The starting design is a nanobody that lies against a helical face of its target, a SEC-C motif domain protein from Eubacteriales. Every structure and binding effect described here is computed, not measured.

Target sequence: MTLFELWNNYGEDAKERSVEEYKKVVENYLGRERDVYSHLLSNVEEVVEGTIAELGKRFNMNEVEFLGFVDGINTSLKNGEYDLTDFTGESAVRLEFDLKKLYWNMLDAKAEWLYGLPQWNTLLTAEEREEIKREYNKTKTVVRGKKVGRNEPCPCGSGKKYKQCCGK

Starting nanobody: QVQLQESGGGLVQPGGSLRLSCAASGDISSFIDMGWYRQSPGKQRELVATIFSGGATKHVYSVKGRFTISRENAKNAWYLQMNSLKPEDTGVYYCHALDKGLRDSWGQGTQVTVSS

The two are predicted to dock like this:
């Protein structure tokens, strides 16, 4: 199975065993995801780049988990999205992200544990964050009753595109 | 906390079909996953099928090819299409959801009985 296929099935074996084991797997991943974002937001001048294997090791994630992290940040990258379908541990990424796009995507994903990170206080003013929230809310009003676009970020907080996540 | 309500259970002959529905009182797009469990008399509750927030589905081996989980985000609902039913599928079927705060929601259950 590819890393991308393994990521799409992440935690399924634990869930078959018990809901409690599954919750631990999910909680552990979300905690590591939060730690990576804490690093990125604390060190915005650093260009984080390397292979999936190298960056996974650096951030205490296995290759499947770090591919999942890249899937989550993918739509916030300045220079376009990676096609992760055939990625291996030797595939390389460069994580140059747009701060406002990232904040927007965290709001859209309803990821309070991410958009509530204290690092945001030094990166975007409270006024800037409120403006982003207001602009996001306008899109909800305008598209009320409409489907999320197939290539838009998934609102579930995984960072997957809607067509690959909630839109299937 | 979201409330879940199952419907669609009943008595059916072997080889028949049923479609279970789970209606949620809130927006299901905020769940990590949604699923169906079942409990036969004298046994522990077991997973039947799951649909993850990303749309990927998983069915346990005993129902693979016969049961299909699906969802409708616009209706805040998900379903279990059960075909080629067998007596061993008899039990109480529960819908389940896990939200982003890792809180469980369970339905009250709907009886499925497969007998001649």
């Amino acid at each position: 199975m590819t890393l991308f296929e393994l990521w799409n099935n992440y935690g399924e074996d634990a869930k078959e065993r018990s809901v409690e084991e599954y919750k631990k797997v999910v909680e552990n991943y979300l905690g590591r995801e939060r730690d990576v974002y804490s690093h990125l937001l604390s060190n915005v001048e650093e260009v984080v780049e390397g292979t999936i294997a190298e960056l996974g090791k650096r951030f205490n994630m296995n290759e499947v988990e770090f591919l999942g992290f890249v899937d989550g940040i993918n739509t916030s990258l300045k220079n376009g999205e990676y096609d992760l379908t055939d990625f291996t541990g030797e595939s390389a990424v460069r994580l140059e992200f747009d701060l406002k796009k990232l904040y927007w995507n965290m709001l859209d994903a309803k990821a309070e544990w991410l958009y509530g990170l204290p690092q945001w206080n030094t990166l975007l003013t409270a006024e800037e964050r409120e403006e982003i929230k207001r602009e996001y809310n306008k899109t909800k009003t305008v598209v009320r009753g409409k489907k999320v676009g197939r290539n838009e970020p998934c609102p579930c907080g995984s960072g997957k595109k809607y067509k690959q996540c909630c839109g299937k | 906390q979201v409330q879940l309500q199952e419907s669609g259970g009943g008595l059916v002959q072997p080889g028949g079909s049923l479609r279970l529905s789970c209606a949620a009182s809130g927006d299901i797009s905020s769940f990590i996953d949604m699923g169906w469990y079942r409990q036969s008399p004298g046994k522990q509750r077991e997973l039947v099928a799951t649909i993850f927030s990303g749309g990927a589905t998983k069915h346990v081996y005993s129902v693979k090819g016969r049961f299909t989980i699906s969802r409708e985000n616009a209706k805040n609902a998900w379903y279990l299409q059960m075909n080629s039913l067998k007596p061993e599928d008899t039990g109480v079927y529960y819908c389940h959801a896990l939200d982003k705060g890792l809180r469980d929601s369970w339905g009250q259950g709907t009886q499925v009985t497969v007998s001649s």

The binder's Asp33, Lys58 and Asp104 form salt bridges along the helices, while its framework covers target Val19. Its CDR3 leucines rest on the target's stretch from Tyr22 to Glu27, and its CDR2 backbone pairs with target Cys165 and Cys166. Each candidate is made from, and compared with, the best design so far, called the reference.

The first candidate combines S29G, G54T and D104H. Binder Ser29 grazes target Lys110, Gly54 shares a backbone hydrogen bond with target Cys165, and Asp104 pairs with target Lys23. The prediction flags an affinity loss. No reliable pose emerges, so the missing acid opposite target Lys23 is only one possible cause.

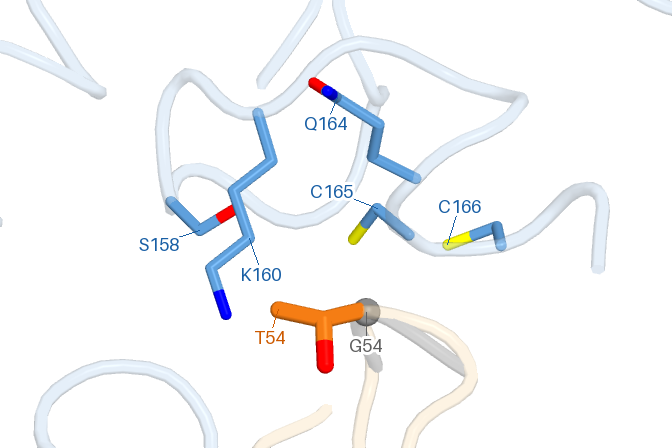
G54T on the reference pose near target Gln164, Cys165 and Cys166, with the old side chain gray, the new one orange and target residues blue. Throughout, dashed lines are the polar contacts of just the one model drawn; some don't hold up in repeat predictions, and the text doesn't count them.

D33F replaces an aspartate that forms a salt bridge with target Lys15 and a hydrogen bond with target Tyr22. This substitution is predicted to compromise affinity. The new arrangement is uncertain, but a phenyl ring can supply neither polar interaction.

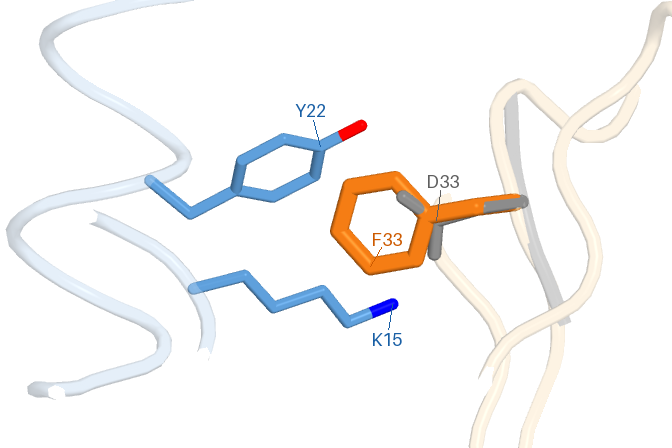
D33F on the reference pose, beside target Lys15 and Tyr22.

Next come D27W, L102Y and D104E. Binder Asp27 skims target Lys110, Leu102 rests on target Val26 and Glu27, and Asp104 pairs with target Lys23. The set likely disfavors complex formation. All three side chains grow, so crowding is plausible, though there is no dependable pose to show it.

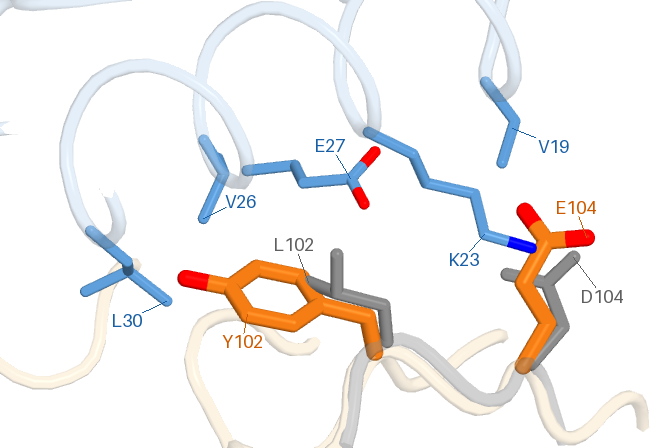
L102Y and D104E on the reference pose, near target Lys23, Val26 and Glu27.

D27Q and D33E alter the light touch on target Lys110 and the polar links to target Lys15 and Tyr22. Here is what the pair does in the model: it lowers affinity. The binder cannot be placed confidently. Glutamate keeps the charge at position 33, but its extra carbon may misalign the acid.

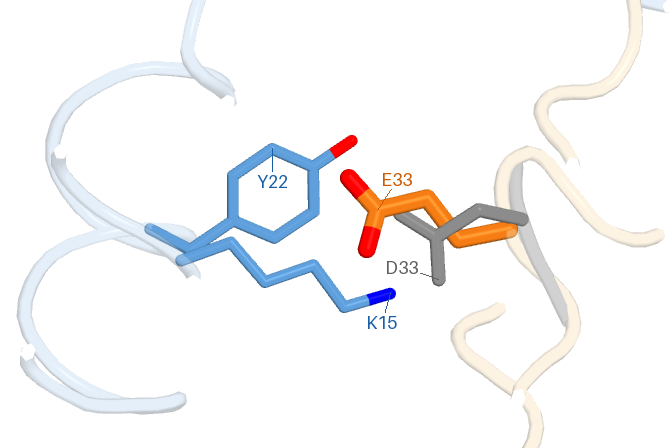
D33E on the reference pose, with target Lys15 and Tyr22.

L98F exchanges a leucine nestled against target Tyr22 and Lys23. If it is introduced, the expected verdict for binding is impairment. No clear pose results, and the rigid ring may simply be too bulky for this spot.

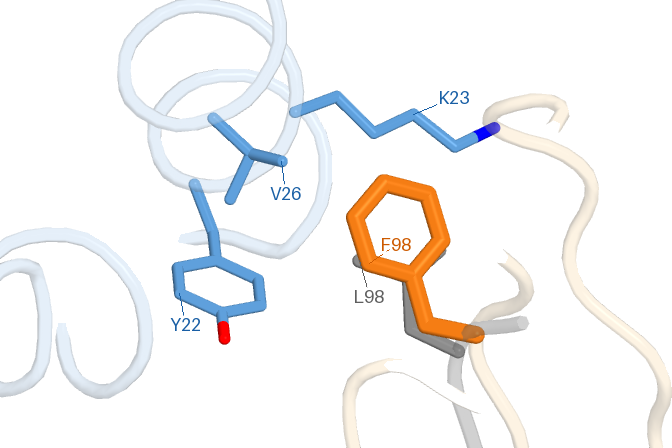
L98F beside target Tyr22, Lys23 and Val26.

S30G, D33H and D104I replace a serine touching target Lys110 and the aspartates paired with target Lys15 and Lys23. Relative to the reference, they are likely detrimental to binding. The contacts are unresolved, but giving up two acids that face lysines is a reasonable explanation.

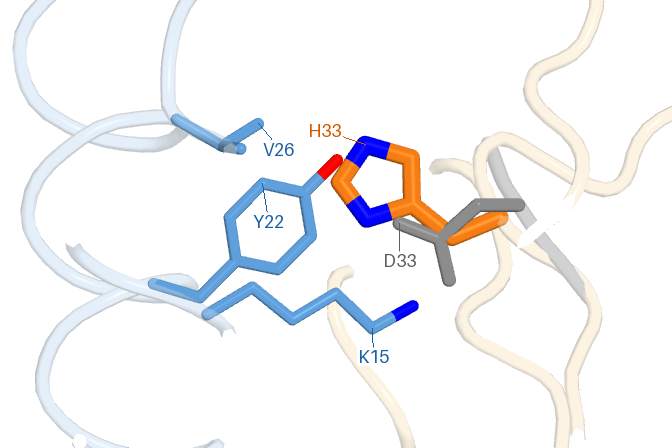
D33H on the reference pose, near target Lys15, Tyr22 and Val26.

Another candidate carries L98R, K100D and D104N. Binder Leu98 and Asp104 both meet target Lys23, while Lys100 leans on target Trp113 and hydrogen bonds to the target backbone at Ala109 and Cys156. The flag here is a predicted affinity loss. No trustworthy pose is available, although adding a positive charge and removing a negative one near target Lys23 could cause repulsion.

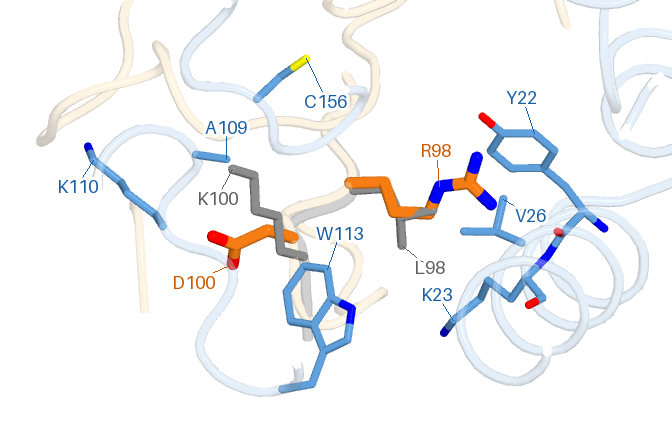
K100D and L98R on the reference pose, near target Tyr22, Lys23, Ala109 and Trp113.

G54R, L98I and K100W, again made on the starting design, change the glycine bonded to target Cys165, the leucine on target Tyr22 and Lys23, and the lysine by target Trp113. Together they greatly boost predicted affinity, and this candidate becomes the reference.

The pose shifts. Binder Arg54 forms a salt bridge with target Asp71, Ile98 keeps the leucine's partners, and Trp100 lies against target Leu30 and Trp113. The old hydrogen bonds from positions 54 and 100 disappear, and binder Asp33 lets go of target Tyr22. A new charge pair and a broad nonpolar contact probably outweigh those losses, though no single substitution can take the credit.

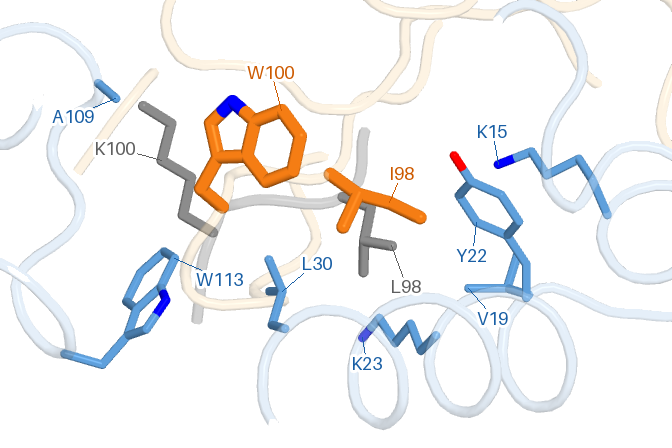
K100W and L98I among target Tyr22, Lys23, Leu30 and Trp113.

K58H replaces a lysine that now forms a salt bridge with target Glu16 alone. It likely favors complex formation and is carried forward. Binder His58 hydrogen bonds to both target Glu12 and Glu16 and rests against the former, suggesting that a compact polar ring serves these two acids better than a long, flexible cation.

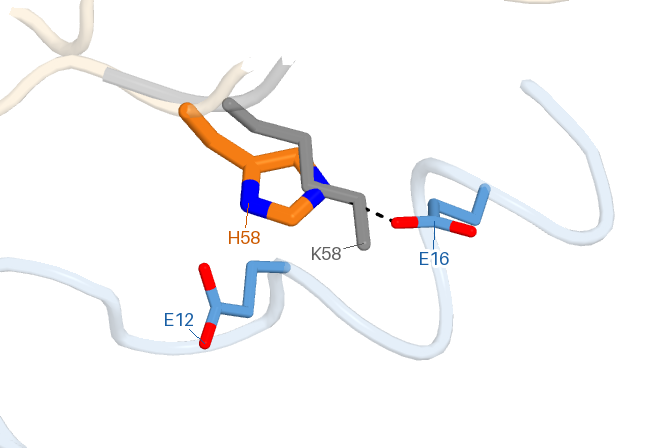
K58H with target Glu12 and Glu16.

D27T and D104L remove aspartates that, in this reference, pair with target Lys110 and Lys23. Their effect is to lower computed affinity sharply. Binder Thr27 finds no stable partner, while Leu104 touches target Val19 and Lys23, and binder Asp33 regains target Tyr22. These contacts apparently cannot repay two lost salt bridges.

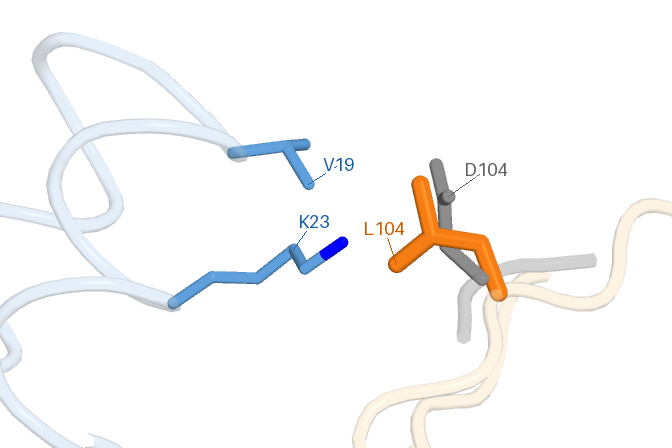
D104L beside target Val19 and Lys23.

I32F, R54V and L102N arrive together. Binder Ile32 sits on target Tyr22 and Val26, Arg54 pairs with target Asp71, and Leu102 covers target Val26 and Glu27. With these introduced, the predicted verdict is severe impairment. There is no convincing pose, but the loss of the arginine's charge and disturbed packing around target Val26 are both suspects.

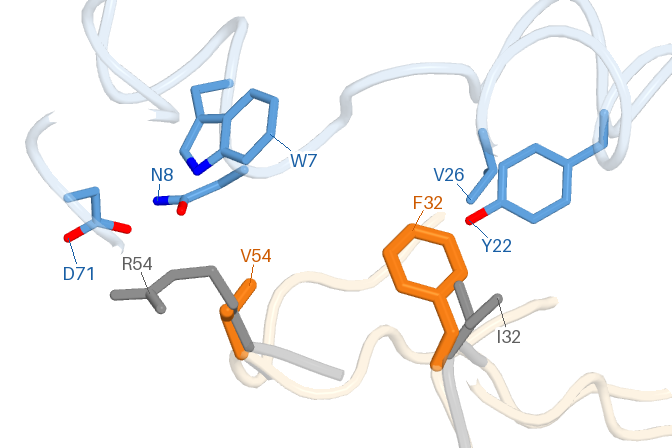
R54V and I32F on the reference pose, near target Tyr22, Val26 and Asp71.

I32L and A56G reshape the isoleucine on target Tyr22 and Val26 and trim an alanine touching target Asn8. The pair is likely beneficial for binding and joins the reference. Binder Leu32 keeps the same partners, and Gly56 only brushes target Asn8 and Asn9. Binder Thr57 gains a backbone hydrogen bond to target Asn9, and Asp33 again touches target Tyr22. Glycine may let the loop settle, although the two substitutions are not tested separately.

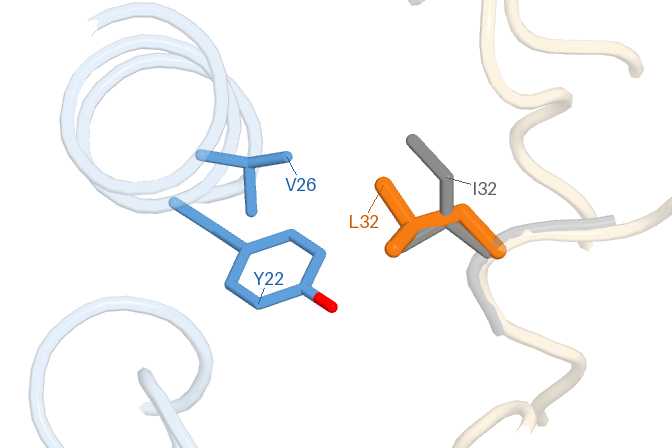
I32L by target Tyr22 and Val26, with the old binder laid onto the new pose.

L32K, D99W and L102R replace both leucines on target Val26, plus an aspartate with no lasting target contact. The prediction flags a large affinity loss. Binder Lys32 hydrogen bonds to target Tyr22 and Arg102 pairs with target Glu27, while Trp99 remains unengaged. Other contacts also form, but binder Phe52, Thr57 and His96 lose their links to target Tyr22, Asn9 and Val19, respectively. New polar bonds may not compensate for bringing charges to a nonpolar patch.

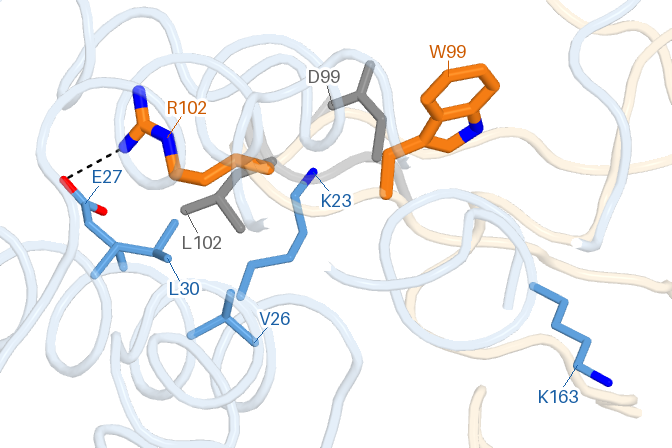
L102R and D99W, with target Lys23, Val26, Glu27 and Leu30.

In the candidate with D27W, R54N and L102Y, the outgoing Asp27 has no steady partner, Arg54 engages target Asn8 and Asp71, and Leu102 lies on target Val26 and Glu27. These substitutions are expected to compromise affinity heavily. The pose is uncertain, but asparagine, like valine earlier, cannot maintain the salt bridge from position 54.

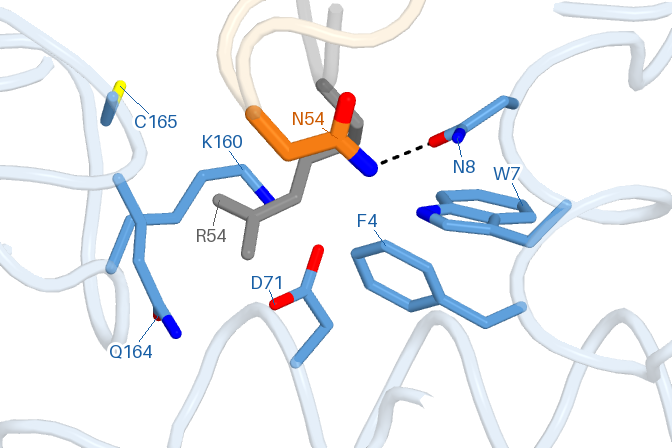
R54N near target Trp7, Asn8 and Asp71.

F52N removes a ring that contacts target Asn9, Glu12 and Tyr22. It likely disfavors complex formation strongly. The binder shifts and its Asn52 hydrogen bonds to the backbone of target Asn8, while Thr57 loses its bond to target Asn9 and His58 leaves target Glu12. Because this is a lone substitution, it suggests that the ring both fills space and holds neighboring contacts in position.

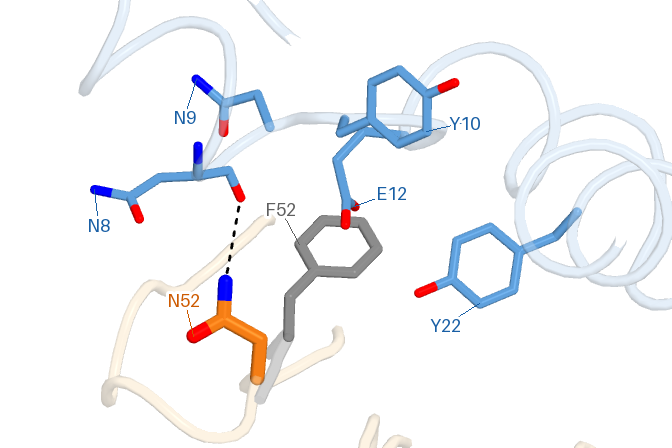
F52N among target Asn8, Asn9, Glu12 and Tyr22.

T50P, H58Q and D104E change a threonine against target Lys15, the histidine spanning target Glu12 and Glu16, and the aspartate at target Lys23. What they do in the model is lower affinity steeply. In a shifted pose, binder Pro50 hardly reaches target Lys15 and Gln58 turns to target Asn9. Binder Glu104 keeps the salt bridge but approaches target Glu20. That repulsion and the loss of the histidine's hydrogen bonds may both contribute.

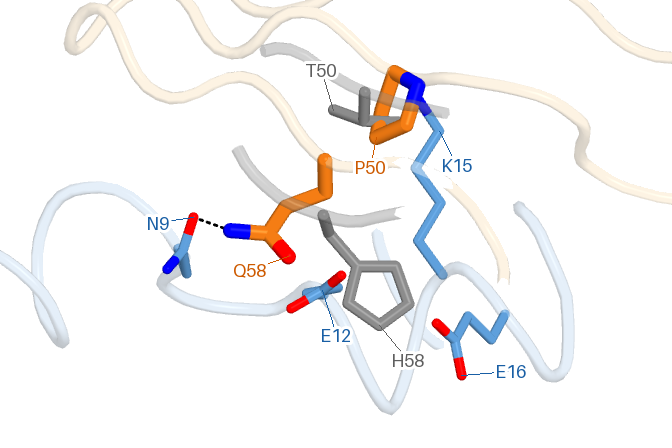
H58Q and T50P near target Asn9, Glu12, Lys15 and Glu16.

The best design overall carries I32L, G54R, A56G, K58H, L98I and K100W. It has a confidently modelled interface and is predicted to bind far better than the start.

Final nanobody: QVQLQESGGGLVQPGGSLRLSCAASGDISSFLDMGWYRQSPGKQRELVATIFSRGGTHHVYSVKGRFTISRENAKNAWYLQMNSLKPEDTGVYYCHAIDWGLRDSWGQGTQVTVSS

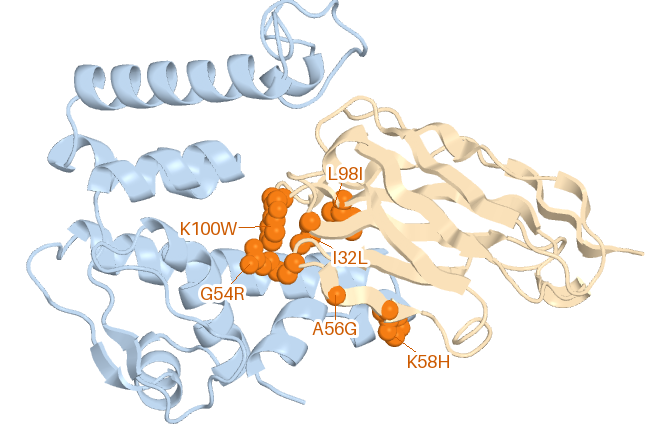
The final complex, with the target pale blue, the binder pale orange and the side chains that differ from the start as orange spheres.

Against this target, the predictions favor a close-fitting nonpolar center. Binder Leu32, Phe52, Ile98 and Leu102 cover the region around target Tyr22 and Val26, and Trp100 extends that surface to target Leu30 and Trp113. Around it, they favor matched polar groups: short acids at binder positions 33 and 104 for target Lys15 and Lys23, arginine at 54 for target Asp71, and histidine at 58 for target Glu12 and Glu16, with a flexible glycine nearby at 56.

The evidence is most direct at binder positions 33, 52, 58 and 98, where single substitutions isolate the effect. The predictions argue against removing or lengthening the two acids, putting a large ring at 98, giving up the ring at 52, or exchanging the central aliphatic residues for charged ones, even when a new salt bridge appears.